A two-helix minibinder for a Pseudomonas DUF4376 protein

The site on this DUF4376 domain-containing protein from Pseudomonas poses a mixed chemical problem. Nonpolar side chains lie among histidines, glutamines and exposed backbone, so a binder must cover greasy surface while compensating for the water it strips from polar groups. All structures and binding effects here are inferred by computation, not observed.

Target sequence: MSNFYYCPSLHTFLVQGLHPKIPADSVKISHTDYLSLLEKQSQGLHIIFDPSINRPVARPASGPPEPELLDNLYRQKVAEINSACEATIIAGFWSSALGEPHQYPSKLDDQLNLTGVILQGFDSRYGCRDKQGVKELRLHTAKQLRQVSDDFTTYKLELLQRYNVLKQQLAQALSNGEMNAMQVVTWESLQP

Starting binder sequence: SYEEYRRIYLEQYRHFLKVLRKQRRRAAAGHPRPTRNDVQARNQFQEYTEAFAEYEREYLRRQQ

This is the structural model for those sequences.
């Protein structure tokens, strides 16, 4: 039976053993509470930490009134890089699972289809494009489909890591009150 | 166990799909900006995706 936690500093749930490090500020929650909080999150509520009871709670997704131009720019920039990240994730990816590079679709419905096929665990015909752009249903073994899924995961994780770096730059600019530093952060701007 | 962590990852994945479907509905209804809840759920799924990918890579390596 797995141990579930909520980490206030990371604003996320963690599972001991799956996540190698559980931060010290994390609080243990039951599996039942975890699932209940996930359901509330799916209904549009925001999960926040309530320090008075030392537990995560679900609240309406409303914040304090937006007071400042800098806060407005921060939110605009986060939304922009999030949208660009999502657009890049769904733009397709390359995998050599068939022995040569093929391009696979990665829109949300394609991601669902790939997950569904992987869960079944059988060999399956799966659509992809060769280097000449020819789209066909091509036979994949279950092992090859798992490789396609692994390649998508790698592709997606690299993009999400880029998003996190840019968001950290925006957070630093916000903390320092640096409007111009925030303005230059774009999806394409990742700089040392 | 591998099967238990895979099950937990898939729970997060299915949860994120519910949130994303609702985000899509709001976008179609003229509210295209992600909410704070949408961002939270996506960041959760991102963290689980990274954690499970690393766990699975190590698990498969140990089977040799």
């Amino acid at each position: 039976m797995s141990n579930f936690y909520y980490c206030p500093s990371l604003h996320t749930f963690l599972v001991q053993g799956l996540h190698p490090k559980i931060p010290a500020d994390s609080v243990k929650i039951s599996h039942t509470d975890y699932l209940s909080l996930l359901e509330k999150q799916s209904q549009g509520l925001h999960i926040i930490f309530d320090p008075s009871i030392n537990r995560p709670v679900a609240r309406p997704a409303s914040g304090p009134p937006e007071p400042e131009l800098l806060d407005n720019l921060y939110r605009q920039k986060v939304a922009e890089i999030n949208s660009a990240c999502e657009a890049t994730i769904i733009a397709g990816f390359w995998s050599s699972a068939l022995g040569e590079p093929h391009q696979y679709p990665s829109k949300l419905d394609d991601q669902l289809n790939l997950t569904g096929v992987i869960l079944q665990g059988f060999d399956s015909r799966y659509g992809c494009r060769d280097k000449q752009g020819v789209k066909e249903l091509r036979l994949h073994t279950a092992k090859q489909l798992r490789q396609v899924s692994d390649d998508f995961t790698t592709y997606k994780l690299e993009l999400l890591q880029r998003y996190n770096v840019l968001k950290q730059q925006l957070a630093q600019a916000l903390s320092n009150g640096e409007m111009n530093a925030m303005q230059v952060v774009t999806w394409e701007s990742l700089q040392p | 166990s591998y099967e238990e962590y895979r099950r937990i990852y898939l729970e997060q994945y299915r949860h994120f799909l519910k949130v994303l479907r609702k985000q899509r509905r709001r976008a179609a209804a003229g509210h295209p900006r992600p909410t704070r809840n949408d961002v939270q759920a996506r960041n959760q799924f991102q963290e689980y995706t990274e954690a499970f990918a690393e766990y699975e890579r190590e698990y498969l390596r140990r089977q040799q």

The 64-residue binder uses both helices. The first runs past target Tyr34, Leu38 and Ser42, while the second meets target His46, Phe13 and Leu18. Each candidate is built on the best design so far, called the reference, and compared with it.

Candidate 1. Gln12Ser is predicted to leave the binder less able to bind. In the first helix, Gln12 hydrogen-bonds to target Tyr34, whereas serine finds no lasting partner, probably because it is too short to span the gap. The starting design remains the reference.

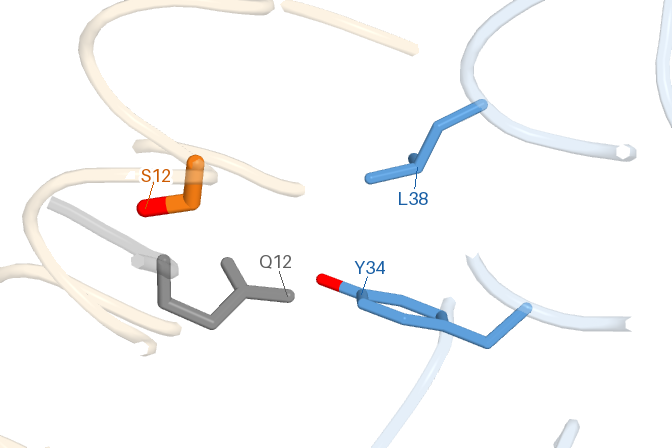
Gln12Ser beside target Tyr34 and Leu38, with the old side chain gray, the new one orange and target residues blue. In every panel, a dashed line is a polar contact in that particular model; the description keeps to bonds found in a majority of the models.

Candidate 2. Lys18Tyr with Arg42Lys is set against the reference, and its predicted binding is inferior. Tyrosine keeps the first helix's contact with target Ser42 but cannot replace the salt bridge from Lys18 to target Glu39. Binder position 42, in the second helix, has no stable contact either way. The lost charge pair is the likelier cause, though neither substitution is tested alone.

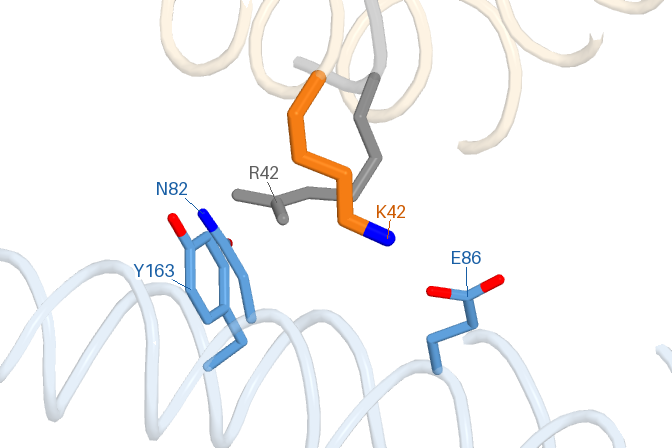
Arg42Lys with target Asn82, Glu86 and Tyr163.

Candidate 3. Checked in silico, Phe52Leu looks like a downgrade in predicted binding. Both side chains rest against target Leu18 from the second helix, but the binder shifts and its Tyr55 loses that same partner. The broader aromatic ring may support this end of the helix better.

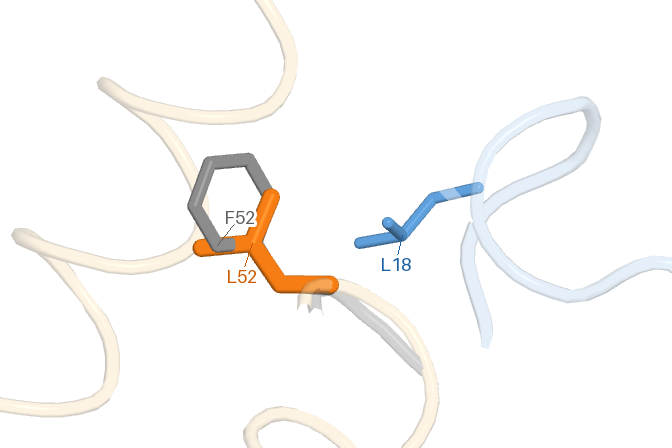
Phe52Leu near target Leu18, with the old binder laid onto the new pose.

Candidate 4. Arg33Phe with Ala51Met is expected to weaken binding. Phenylalanine gives the binder's loop a contact with target Gln76, and methionine, like alanine, sits against target Leu18 and His19. However, the binder moves, losing contacts through its Lys18, Tyr48 and Tyr55. Crowding at position 51 in the second helix is plausible, but the pairing leaves the cause open.

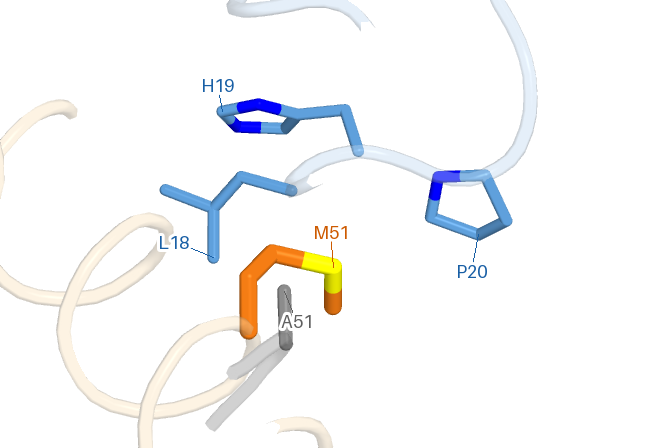
Ala51Met beside target Leu18, His19 and Pro20.

Candidate 5. Compared with the reference, Glu50Arg gives essentially indistinguishable predicted binding. Neither residue engages the target consistently, which may be why this second-helix position tolerates a charge reversal. Binder Tyr48 loses its hydrogen bond to target Tyr34 at no evident net cost. The substitution is not kept.

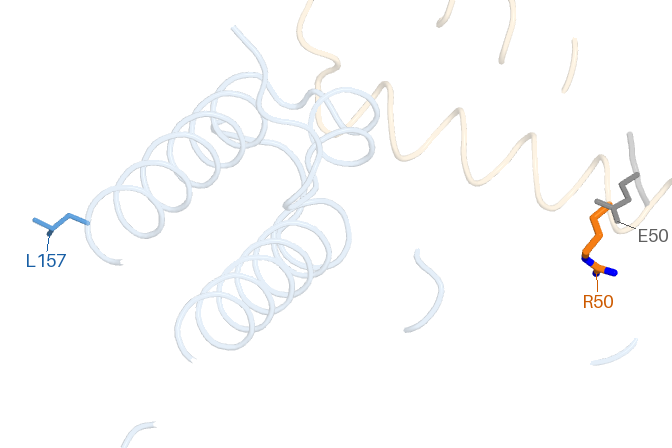
Glu50Arg with target Leu157.

Candidate 6. Modelled in silico, Tyr48Phe looks like a binding upgrade. This second-helix ring still nestles among target Phe13, Val15, Leu18 and His19, but gives up hydrogen bonds to target Tyr34 and the Phe13 backbone. Burying a hydroxyl means removing its water, and these bonds may not repay that cost in a largely nonpolar setting. This candidate becomes the reference.

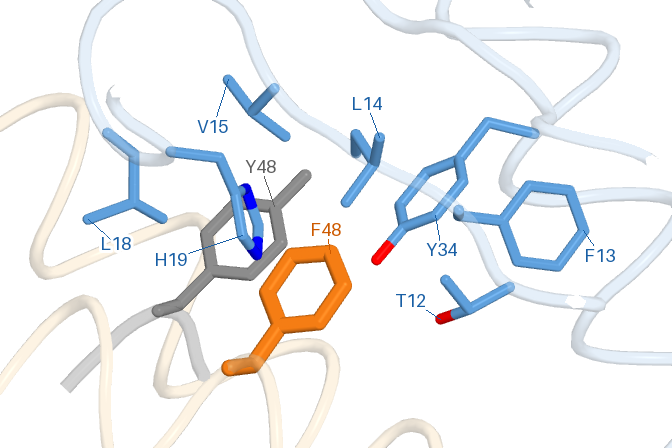
Tyr48Phe among target Phe13, Val15, Leu18, His19 and Tyr34.

Candidate 7. Glu47Leu is predicted to leave the binder better able to bind. Glutamate only grazes target His19, while leucine settles against target Thr12, plausibly extending the nonpolar patch around binder Phe48. The binder also repositions: its Arg36 gains a salt bridge to target Glu66, and its Gln40 and Asn43 hydrogen-bond to the backbone of target His11 and Leu10, respectively. Leu47 joins Phe48 in the reference.

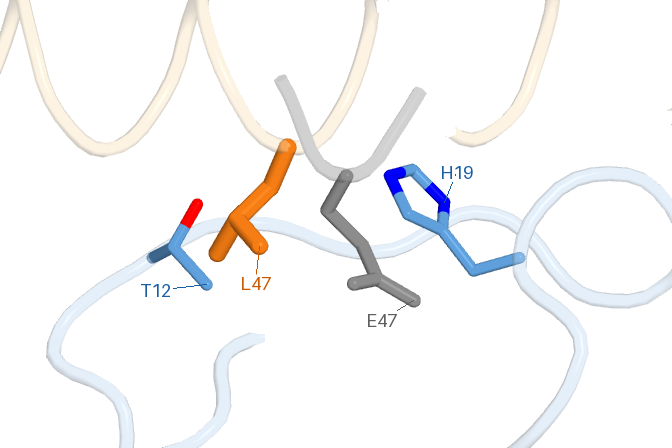
Glu47Leu with target Thr12 and His19.

Candidate 8. Phe52Leu is set against this updated reference, and its computed binding is inferior. As before, leucine still touches target Leu18 while binder Tyr55 lets go of it. The salt bridge to target Glu66 also disappears. The same result in two backgrounds strengthens the case for the larger ring.

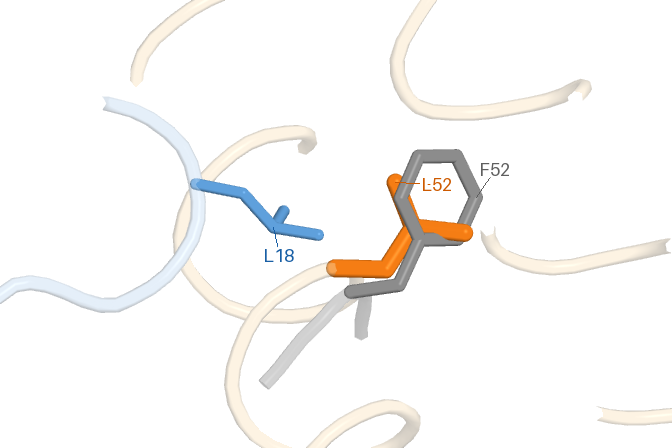
Phe52Leu beside target Leu18.

Candidate 9. Checked computationally, Asn43Phe looks like a wash for predicted binding. From the second helix, Asn43 hydrogen-bonds to target Asn72 and the Leu10 backbone and lies against target Leu69, whereas phenylalanine merely brushes Leu10. The contacts do not explain why these losses cost so little. The reference is unchanged.

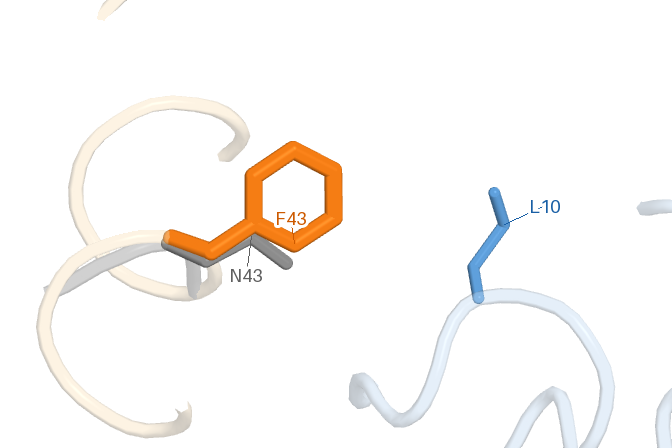
Asn43Phe near target Leu10, with the old binder superimposed on the new pose.

Candidate 10. Asn37Thr with Gln40Ser is expected to leave the binder about as able to bind. In the second helix, threonine trades a hydrogen bond to the backbone of target Gln41 for bonds to that of target Gly44 and Leu45. Serine gives up glutamine's bonds to target His11, Gln41, His46 and Ile47. A gain may offset a loss, but the effects cannot be separated, and neither substitution is kept.

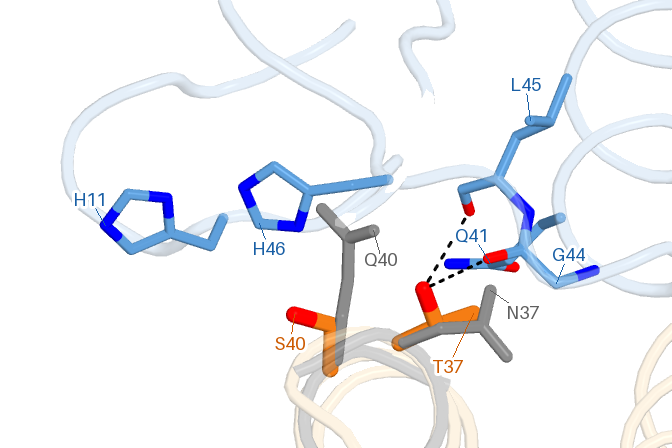
Asn37Thr and Gln40Ser with target His11, Gln41, Gly44, Leu45 and His46, the old binder overlaid on the new pose.

Candidate 11. Set against the reference, Ala51Tyr has far inferior predicted binding. Alanine's methyl group fits against target Leu18 and His19. Tyrosine keeps His19 but leaves Leu18, reaching target Pro20, Leu157 and Gln161, while binder Lys22, Arg36 and Asn43 lose interactions. The ring probably forces the binder out of a close fit, and its added contacts do not make up for that.

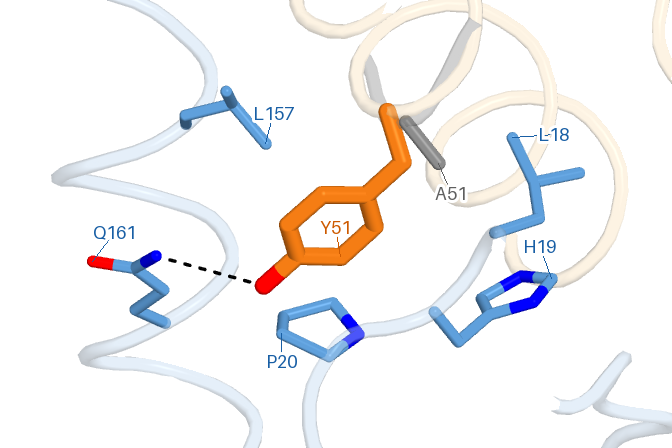
Ala51Tyr with target Leu18, His19, Pro20, Leu157 and Gln161, the old binder laid onto the new pose.

Candidate 12. Modelled together, Ala41Gly and Arg42Glu look like a binding downgrade. Glycine loses alanine's faint contact with target Gln41, and binder position 42 moves from target Gln76 to Ala79 and Asn82. Binder His15 also loses its hydrogen bond to the backbone of target Leu38. Glycine may loosen the second helix, or the reversed charge may redirect it.

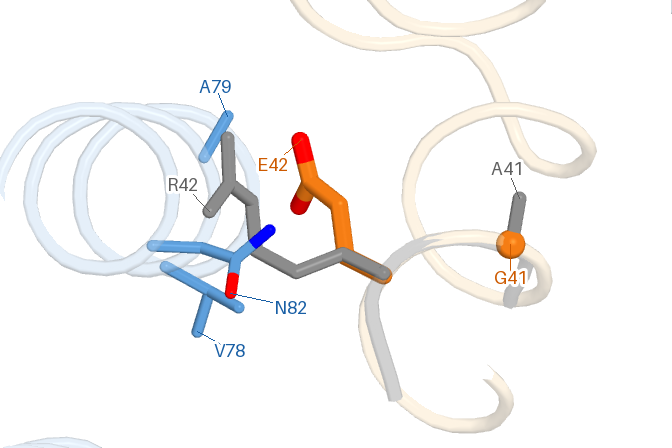
Arg42Glu and Ala41Gly with target Val78, Ala79 and Asn82, the old binder superimposed on the new pose.

Candidate 13. Arg36Tyr with Ala51Trp is predicted to leave the binder much less able to bind. Early in the second helix, Arg36 hydrogen-bonds to target His46 and the Ser62 backbone and pairs with target Glu66; tyrosine only leans on His46. Tryptophan retains alanine's partners and adds target Leu14 as the binder shifts. Bulk at position 51 is again suspect, although both substitutions could contribute.

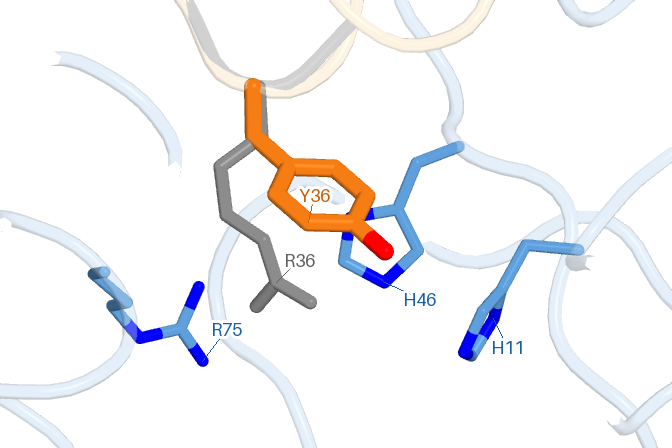
Arg36Tyr with target His11, His46 and Arg75, the old binder overlaid on the new pose.

Candidate 14. Arg36Gly with Val39Trp is compared with the reference, and predicted binding is much the same. Glycine replaces arginine's network with a backbone hydrogen bond to target His46. A helical turn away, tryptophan keeps target Met179 and exchanges target Leu69 for Asn180. Either the arginine contributes less than its contacts suggest or tryptophan compensates. The reference stands.

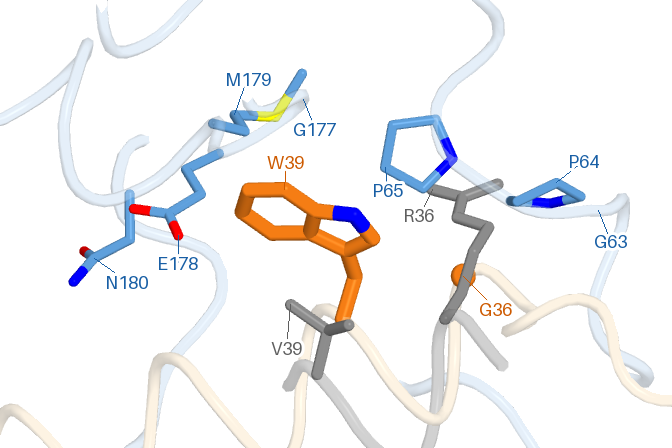
Arg36Gly and Val39Trp with target Gly63, Pro64, Pro65, Met179 and Asn180.

Candidate 15. Checked in silico, Arg33Glu looks neutral for predicted binding. Arginine in the binder's loop touches target Asn180, while glutamate holds no persistent contact, suggesting that this interaction matters little. The substitution is not carried forward.

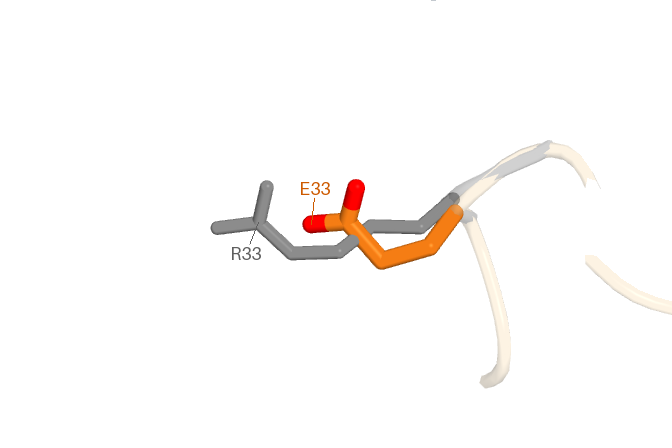
Arg33Glu with the old binder laid onto the new pose and no target residue near enough to draw.

Candidate 16. Lys22Arg with Asn37Ala is expected to leave the binder better able to bind. In the first helix, lysine lies against target Ser42 and Gln43; arginine covers target Gln43 and Gly44 and hydrogen-bonds to the Gln43 backbone. Alanine keeps target Gly44 but drops asparagine's bond to target Gln41. The binder resettles, gaining packing through its Val19 and Ala41 while losing some second-helix contacts. Arginine's reach and alanine's compactness may both help, and the two are kept together.

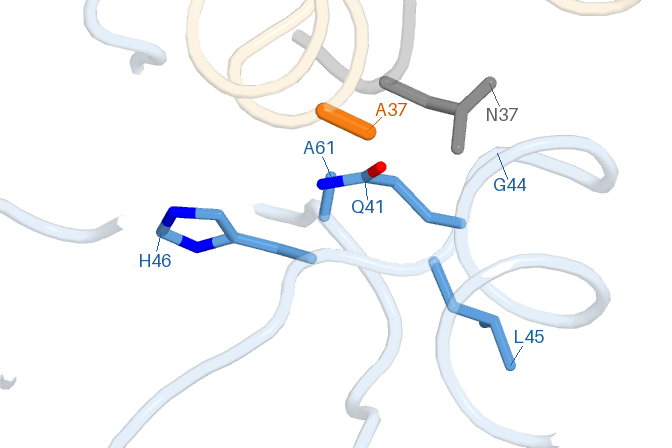
Asn37Ala with target Gln41, Gly44, Leu45, His46 and Ala61.

The best design overall is candidate 16, which carries Lys22Arg, Asn37Ala, Glu47Leu and Tyr48Phe. Its predicted binding is far better than that of the starting design, and its interface is modelled with confidence.

Final binder sequence: SYEEYRRIYLEQYRHFLKVLRRQRRRAAAGHPRPTRADVQARNQFQLFTEAFAEYEREYLRRQQ

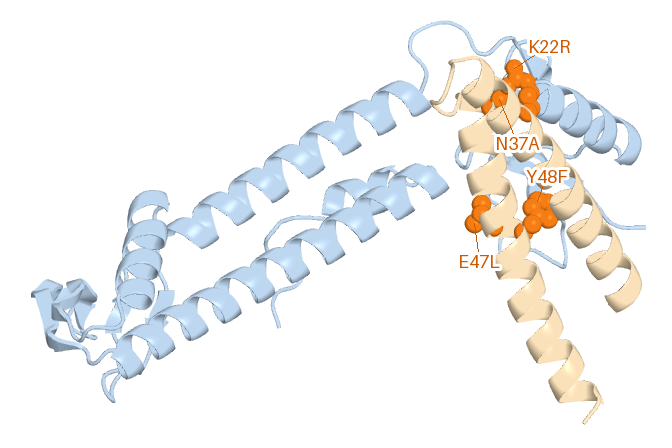
The whole final complex, with the target pale blue, the binder pale orange and side chains that differ from the start as orange spheres.

For this target, the predictions favor a nonpolar face on the binder's second helix: leucine at 47 against target Thr12, phenylalanine at 48 among target Phe13, Val15, Leu18 and His19, and a small alanine at 51 and an aromatic ring at 52 against target Leu18.

On the first helix, they favor polar side chains with enough reach, namely Gln12 for target Tyr34 and, on evidence from paired substitutions, Lys18 for target Glu39 and Arg22 for the target Gln43 backbone, the latter alongside binder Ala37. Binder positions 33, 43 and 50 appear more tolerant. The predictions argue against shortening Gln12, shrinking Phe52 to leucine, combining Gly41 with Glu42 and, above all, adding bulk at position 51.